Biochemist: What surface does this antibody Fv cover on its target, an archaeal DUF115 domain-containing protein?

The target is: MIFNKTKFGKIWIDQNKYKHDIYLYPDGTIEKRDKSHSPRIGGHRSLSEWEINKILEQNPEIVIIGMGQSGVLPFTEKVEEILDKLDNRDDIEVIKGNTPDILDKTNNALTSGKKVAGIFHTTC

The starting binder is: VH: QVQLVQSGAEVKKPGSSVKVSCKASGYNFDLDYLSWVRQAPGQGLEYLGIIEVMIGTTNYNEKFKGRVTITADKSTSTAYMELSSLRSEDTAVYYCARANQVGSQNYYAIRVWGQGTMVTVSS VL: DVVMTQSPLSLPVTLGQPASISCRSSQSLVTSDGSNLLYWFQQRPGQSPRRLIYKVSNRNSGVPDRFSGSGSGTDFTLKISRVEAEDVGVYYCMQAIQSPTTFGQGTKLEIK

Modelled complex:
């Protein structure tokens, strides 16, 4: 599996073009992001606690968060706390960055033999 | 489980160079950041710089820019710090340290330290 | 550079008594999202530093609950509710808001 490129509202993975935000699961499944549990912050749908819990279900060792083309994906205080706690464990790694800038790290993680999950915001 | 194992103590003459190694295990070395900090005998902690291991981009404390070089070898999970034009004031314990990106901006916080490498500069 | 100033620099304490260490920064450590990028490290005699607290008040895994951190902006405090013999060492605060990252001078905690 190779994350090839991203543009506003789009991400290319292997031979597939996705015109929306996606989840990546450790089993290699790609799913359309569900924003229905995400409260708005500054006019943008935030990353929700529901979404974090969803990608953790398969016990990933690496969690990747694509923040959008310009890194505008907002977090609630509770999600910030959850991600901080995860990032400070020795058995899990949390990688955040602007979605165009995170693809090489995603591809490196996917070849590491470790369980990888992610949320990739493709707009702002 | 996270371990940073550094190379052994070194004795150097003024004007020479030293290269300290730091081998990482227990985490994905390629995806993270590694910094270097020194501590002169009986003194506090002084930051040297940081490397983003994946891409090799570095940021140095301007005090040491031009004398310090930080590199990483992904194939061996090993980082290196080289300090040139050594002076007696460079006598210190040199630590490598795992750092994490914090928040959505370019903030980096030190988390886990190596055991340290004593570098003595004397004539 | 952000200057980090600790007080006291030497802290003799009787076993079982509380200890308090102050750290003041020359600039605010607050990010745009309200987080304070202030960290505490312990260096036991002959050992490398270990992180105790991240982002002011969050204990690292394995750090006893007798350690607590507080503060915001430019003024921060590390407290030990009941000092134990294993707490002997030097304590450093560190800021991560601006490159180069900088440390306080250290506070040497000793048992009286």
């Amino acid at each position: 599996m190779i994350f090839n490129k991203t543009k506003f509202g789009k991400i290319w993975i292997d031979q597939n073009k996705y015109k929306h935000d996606i989840y990546l699961y450790p089993d290699g499944t790609i799913e359309k992001r569900d924003k229905s549990h995400s409260p708005r912050i500054g006019g943008h749908r935030s990353l929700s606690e529901w979404e974090i819990n969803k990608i953790l279900e398969q016990n990933p060792e690496i969690v990747i968060i694509g923040m959008g083309q310009s890194g505008v994906l907002p977090f609630t205080e509770k999600v910030e706390e959850i991600l901080d706690k995860l990032d400070n464990r020795d058995d899990i790694e949390v990688i955040k960055g602007n979605t165009p800038d995170i693809l090489d790290k995603t591809n490196n993680a996917l070849t590491s033999g470790k369980k990888v999950a992610g949320i990739f915001h493709t707009t702002c | 489980q996270v371990q940073l194992v550094q190379s052994g103590a070194e004795v150097k003459k003024p004007g020479s160079s030293v290269k300290v190694s730091c081998k990482a295990s227990g985490y994905n070395f390629d995806l993270d950041y590694l910094s270097w900090v020194r501590q002169a005998p009986g003194q506090g902690l002084e930051y040297l710089g940081i490397i983003e291991v994946m891409i090799g981009t570095t940021n140095y404390n301007e005090k040491f820019k031009g004398r310090v070089t930080i590199t990483a070898d992904k194939s061996t999970s090993t980082a290196y710090m080289e300090l040139s034009s050594l002076r007696s004031e460079d006598t210190a314990v040199y630590y490598c340290a795992r750092a994490n990106q914090v928040g959505s901006q370019n903030y980096y916080a030190i988390r886990v330290w190596g055991q340290g490498t004593m570098v003595t500069v004397s004539s | 550079d952000v200057v980090m100033t600790q007080s006291p620099l030497s802290l003799p304490v009787t076993l079982g008594q509380p200890a308090s260490i102050s750290c003041r920064s020359s600039q605010s450590l607050v990010t745009s999202d309200g987080s304070n990028l202030l960290y505490w490290f312990q260096q036991r005699p002959g050992q490398s530093p270990r992180r105790l607290i991240y982002k002011v008040s969050n204990r690292n895994s394995g750090v006893p609950d007798r350690f607590s951190g507080s503060g915001s902006g430019t003024d921060f405090t590390l407290k030990i509710s009941r000092v134990e013999a294993e707490d002997v060492g030097v304590y450093y605060c560190m800021q991560a808001i601006q490159s180069p990252t900088t440390f306080g001078q250290g506070t040497k905690l000793e048992i009286k």

Structural biologist: Mostly helices, around D84 and N88 and around K105 and N108, plus neighbouring strands. Binder residues are marked heavy or light, all others are the target's, and numbering is sequential along each chain. Structures and binding effects alike are computed, not measured.

Biochemist: Where does heavy E52A/N100D stand relative to the start?

Structural biologist: Heavy E52 forms a salt bridge with K105, and heavy N100 grazes D87. The design is predicted far behind, with no reliable pose. Losing the bridge and placing an acid beside D87 may both contribute.

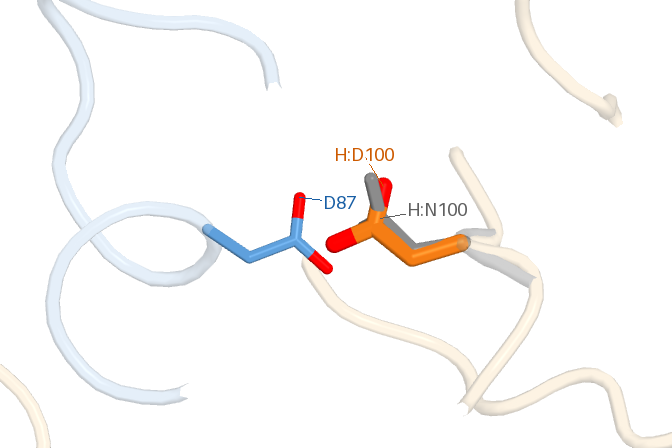
Heavy N100D overlaid on the earlier pose near target D87, with the old side chain gray, the new orange and the target blue. Here and below, any dashes link polar atoms that lie close in one sampled model; the discussion ignores those that don't recur across predictions.

Biochemist: Does heavy E52D with light D33L help or hurt?

Structural biologist: Heavy E52 pairs with K105, while light D33 sits near the like-charged E80. It helps greatly in the model, becoming the incumbent. Heavy D52 keeps the bridge, light L33 rests against F75 and E80, and light S35 gains a hydrogen bond to E80. Trading repulsion for packing probably contributes.

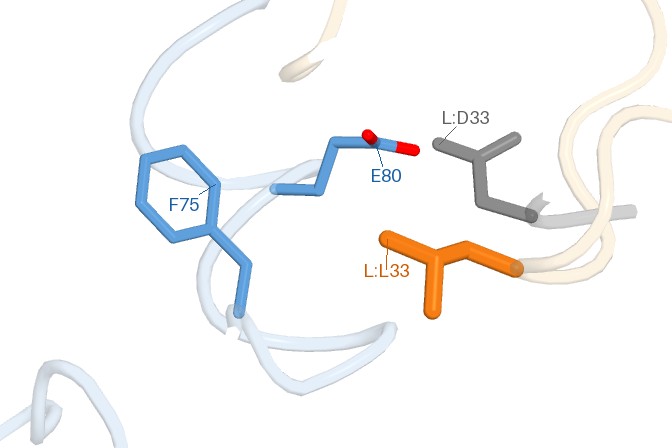
Light D33L with target F75 and E80.

Biochemist: Could heavy Y33D with light S35K cost some grip?

Structural biologist: Heavy Y33 hydrogen-bonds to K105, and light S35 to E80. Yes, the predicted grip loosens sharply, and no dependable pose emerges. The new charges look complementary but may not replace those bonds.

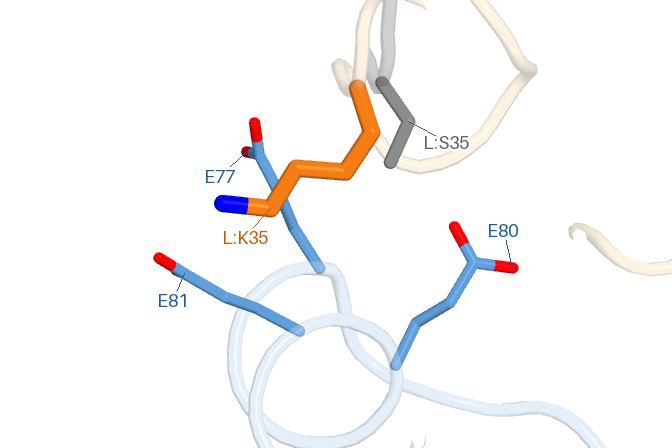
Light S35K overlaid on the earlier pose near target E77, E80 and E81.

Biochemist: Where does heavy G103N/R111L with light L33K stand?

Structural biologist: Heavy G103's backbone bonds to D84, and light L33 contacts F75 and E80. Heavy R111 pairs with D90 and bonds to the backbones of D87, N88 and R89. The prediction falls far behind, without a trustworthy pose, perhaps partly because leucine cannot supply arginine's polar network.

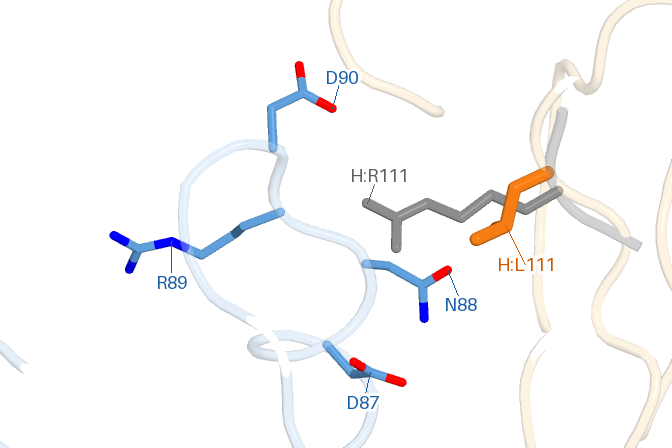
Heavy R111L overlaid on the earlier pose near target D87 through D90.

Biochemist: Does heavy L31I with light G34E help or hurt?

Structural biologist: Heavy L31 nestles among I95, K105, N108 and A109, and light G34 skims E77. It is predicted to hurt badly, leaving the pose uncertain. Isoleucine's branching may fit poorly, or the glutamate may repel E77.

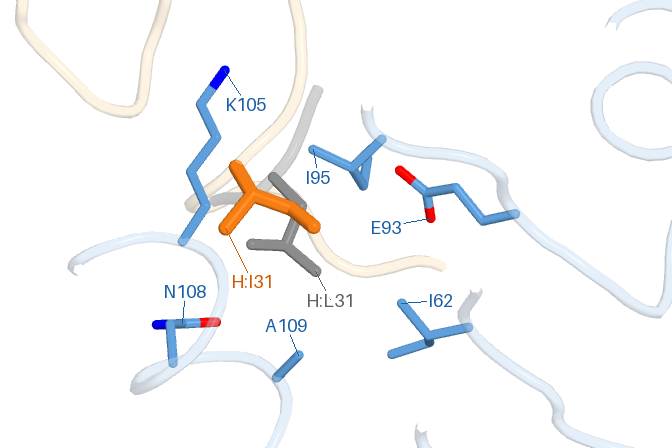
Heavy L31I overlaid on the earlier pose near target I95, K105, N108 and A109.

Biochemist: Could heavy D32L/D52E/I55Y loosen the grip?

Structural biologist: Heavy D32 lies near acidic E93, heavy D52 pairs with K105, and heavy I55 brushes D101 and K105. No, the modelled grip tightens, making this the incumbent. Heavy L32 meets I95, heavy E52 keeps the bridge, and heavy Y55 lies against D104 and bonds to D101's backbone. Less repulsion and more contact plausibly share the credit.

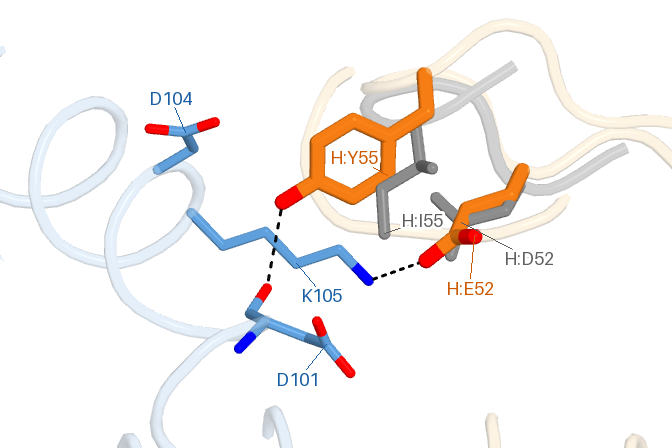
Heavy I55Y/D52E with target D101, D104 and K105.

Biochemist: How does heavy L32V with light L33F compare with the incumbent?

Structural biologist: Those leucines touch I95 and E80, respectively. It is predicted to trail. Valine makes no steady contact and phenylalanine hardly reaches E80, suggesting that shape matters beyond hydrophobicity.

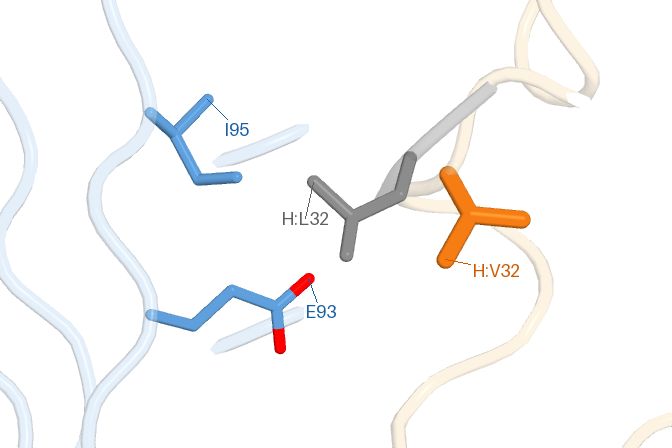
Heavy L32V with target E93 and I95.

Biochemist: Does heavy M54F/A99V help or hurt?

Structural biologist: Heavy M54 leans on K105 and N108, while heavy A99 has no stable target contact. It helps in the prediction and becomes the incumbent. Heavy F54 also covers D104, and heavy N28 trades a bond to N108 for one to E93. The ring's broader face may be responsible, though heavy V99 could act indirectly.

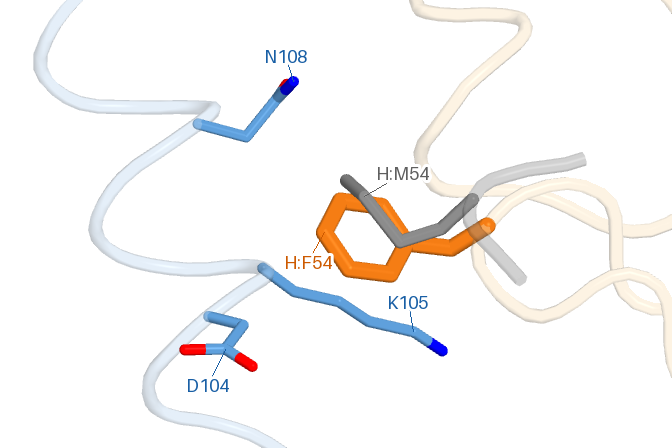
Heavy M54F with target D104, K105 and N108.

Biochemist: Could heavy D30T/L32K/E52D weaken the hold?

Structural biologist: Heavy D30 grazes N108, heavy L32 touches I95, and heavy E52 pairs with K105. No, the computed hold is about the same, so the incumbent stays. Heavy T30 bonds to N108 and heavy K32 pairs with D87, but light K55 loses a bridge to E80. Gains and losses may cancel.

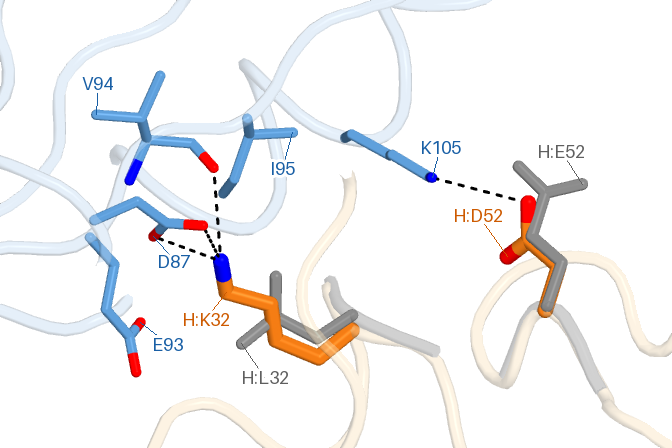
Heavy L32K/E52D with target D87, E93, V94, I95 and K105.

Biochemist: Where does heavy F54Y/R98T stand?

Structural biologist: Heavy F54 covers D104, K105 and N108, and heavy R98 skims E93. The model puts it far behind. Tyrosine adds a bond to D104's backbone, yet heavy N28 loses E93 and heavy L31 loses N108. The arginine might support that loop, but neither mutation is isolated.

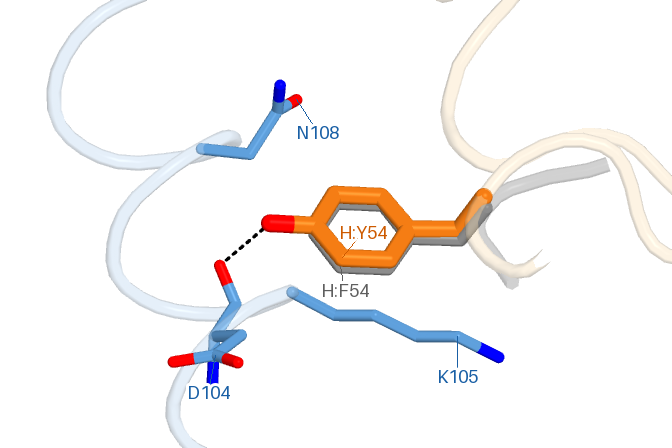
Heavy F54Y with target D104, K105 and N108.

Biochemist: Does heavy G103D with light N60S help or hurt?

Structural biologist: Heavy G103 brushes F75, E80 and K96, and light N60 brushes N88. It is expected to hurt. Heavy D103 makes backbone hydrogen bonds but brings its charge near E80, which loses its bond to light S35. Repulsion seems plausible.

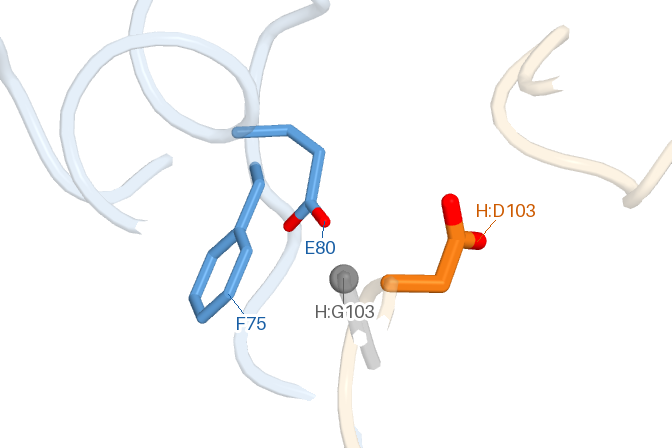
Heavy G103D with target F75 and E80.

Biochemist: Could heavy D30K/S104N with light L33P cost some grip?

Structural biologist: Heavy D30 just reaches N108, heavy S104 skims F75 and E80, and light L33 rests on E80. No, the predicted grip is roughly unchanged, and the incumbent remains. Heavy K30 contacts N108, heavy N104 reaches M67, L73 and F75, and proline retains E80. The added contacts don't explain the tie.

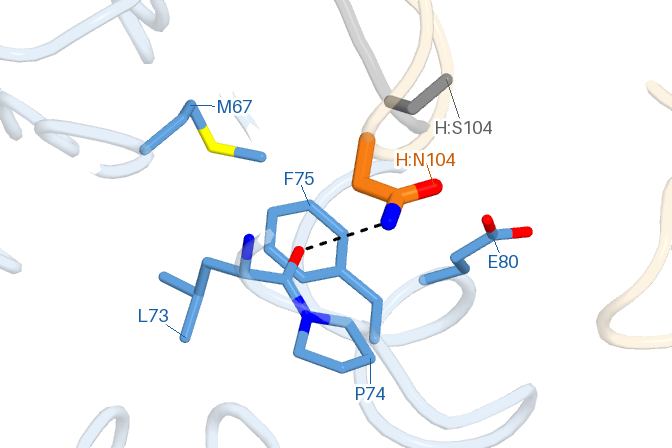
Heavy S104N with target M67, L73 and F75.

Biochemist: Where does heavy Y27V/D30G with light Y54L land?

Structural biologist: Heavy Y27 grazes E93, heavy D30 grazes N108, and light Y54, in the framework, lies across D84 and N88. It is predicted about level, so the incumbent stays. Light L54 keeps only D84, suggesting that the ring is dispensable in this combination.

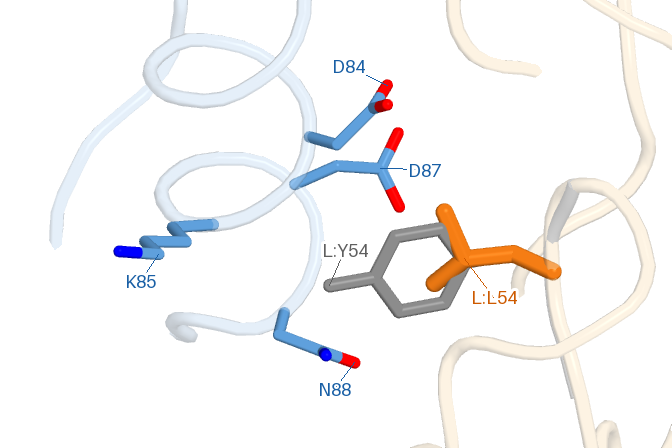
Light Y54L with target D84 and N88.

Biochemist: Does heavy L31N/E52D with light L33K help or hurt?

Structural biologist: Heavy L31 sits among I95, K105, N108 and A109, heavy E52 pairs with K105, and light L33 contacts E80. It hurts greatly in the model. The bridge survives, but heavy N31 retains only I95, and light K33 scarcely meets E80. Lost packing is the likely cost.

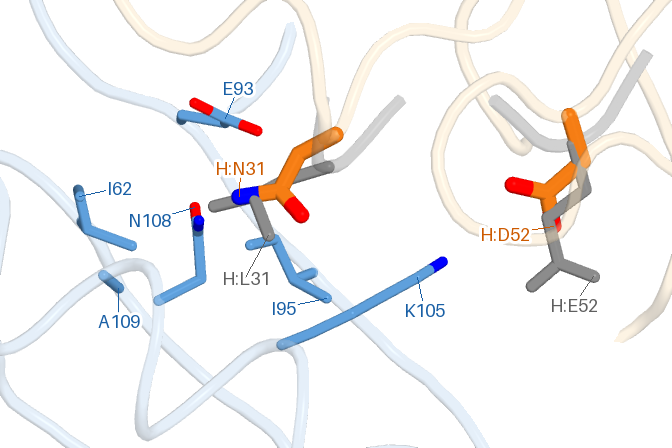
Heavy L31N/E52D with target I95, K105, N108 and A109.

Biochemist: Could heavy R111L with light Y54H loosen the grip?

Structural biologist: Heavy R111 holds D87 through D90, and light Y54 covers D84 and N88. Yes, the predicted grip loosens. Leucine only brushes D87 and N88, while histidine keeps just D84. The missing arginine network probably matters.

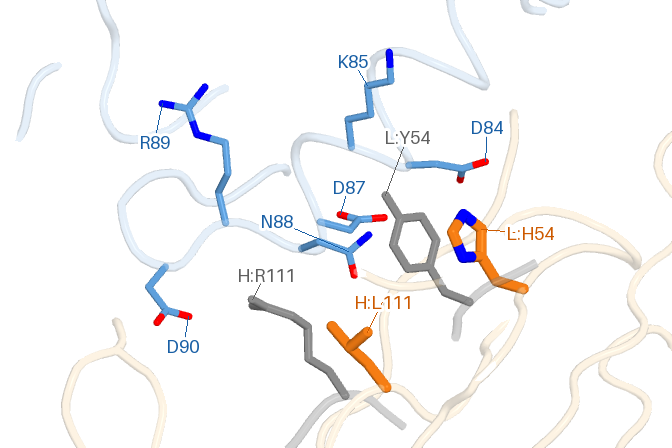
Heavy R111L and light Y54H with target D84 and D87 through D90.

Biochemist: Where does heavy N100S/S104R/R111V stand?

Structural biologist: Heavy N100 bonds to D87, heavy S104 skims F75 and E80, and heavy R111 holds D87 through D90. It is predicted far behind. Heavy R104 reaches M67, F75 and the backbones of G71 and L73, apparently too little to offset the bonds lost at the other two positions.

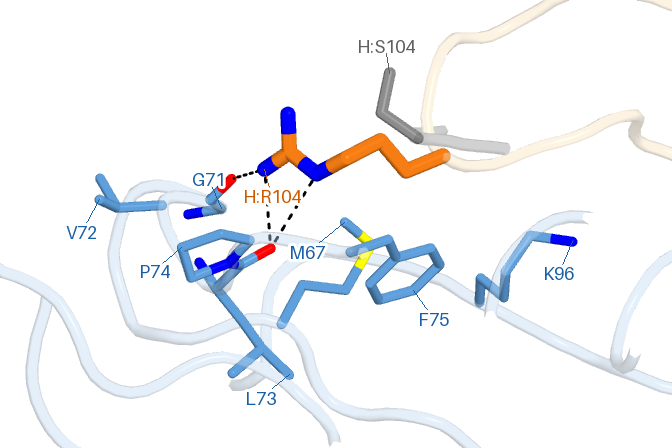
Heavy S104R with target M67, G71, L73 and F75.

Biochemist: Which design is best overall?

Structural biologist: The one carrying heavy D32L/M54F/I55Y/A99V and light D33L, with heavy E52 as at the start. It is predicted to bind far better than the starting binder, with a confidently modelled interface.

Its sequence is: VH: QVQLVQSGAEVKKPGSSVKVSCKASGYNFDLLYLSWVRQAPGQGLEYLGIIEVFYGTTNYNEKFKGRVTITADKSTSTAYMELSSLRSEDTAVYYCARVNQVGSQNYYAIRVWGQGTMVTVSS VL: DVVMTQSPLSLPVTLGQPASISCRSSQSLVTSLGSNLLYWFQQRPGQSPRRLIYKVSNRNSGVPDRFSGSGSGTDFTLKISRVEAEDVGVYYCMQAIQSPTTFGQGTKLEIK

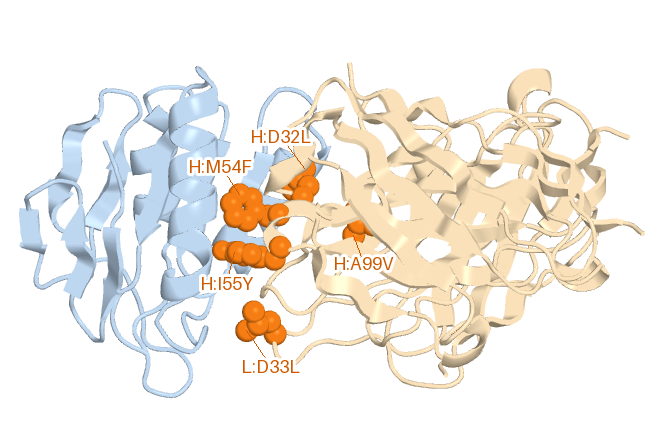
The final complex, with the target pale blue, the binder pale orange and side chains differing from the start as orange spheres.

Biochemist: What does this target want from a binder?

Structural biologist: The predictions favor leucines at heavy 31 and 32 against I95, an acid of either length at heavy 52 for K105, and aromatics at heavy 54 and 55 along that helix. They also favor arginine at heavy 111 for D87 through D90, and a modest nonpolar residue at light 33 beside E80. They disfavor acids near E80 or E93, and giving up the leucine packing or arginine network for contacts elsewhere. Since every design combines mutations, each position's preference remains an inference.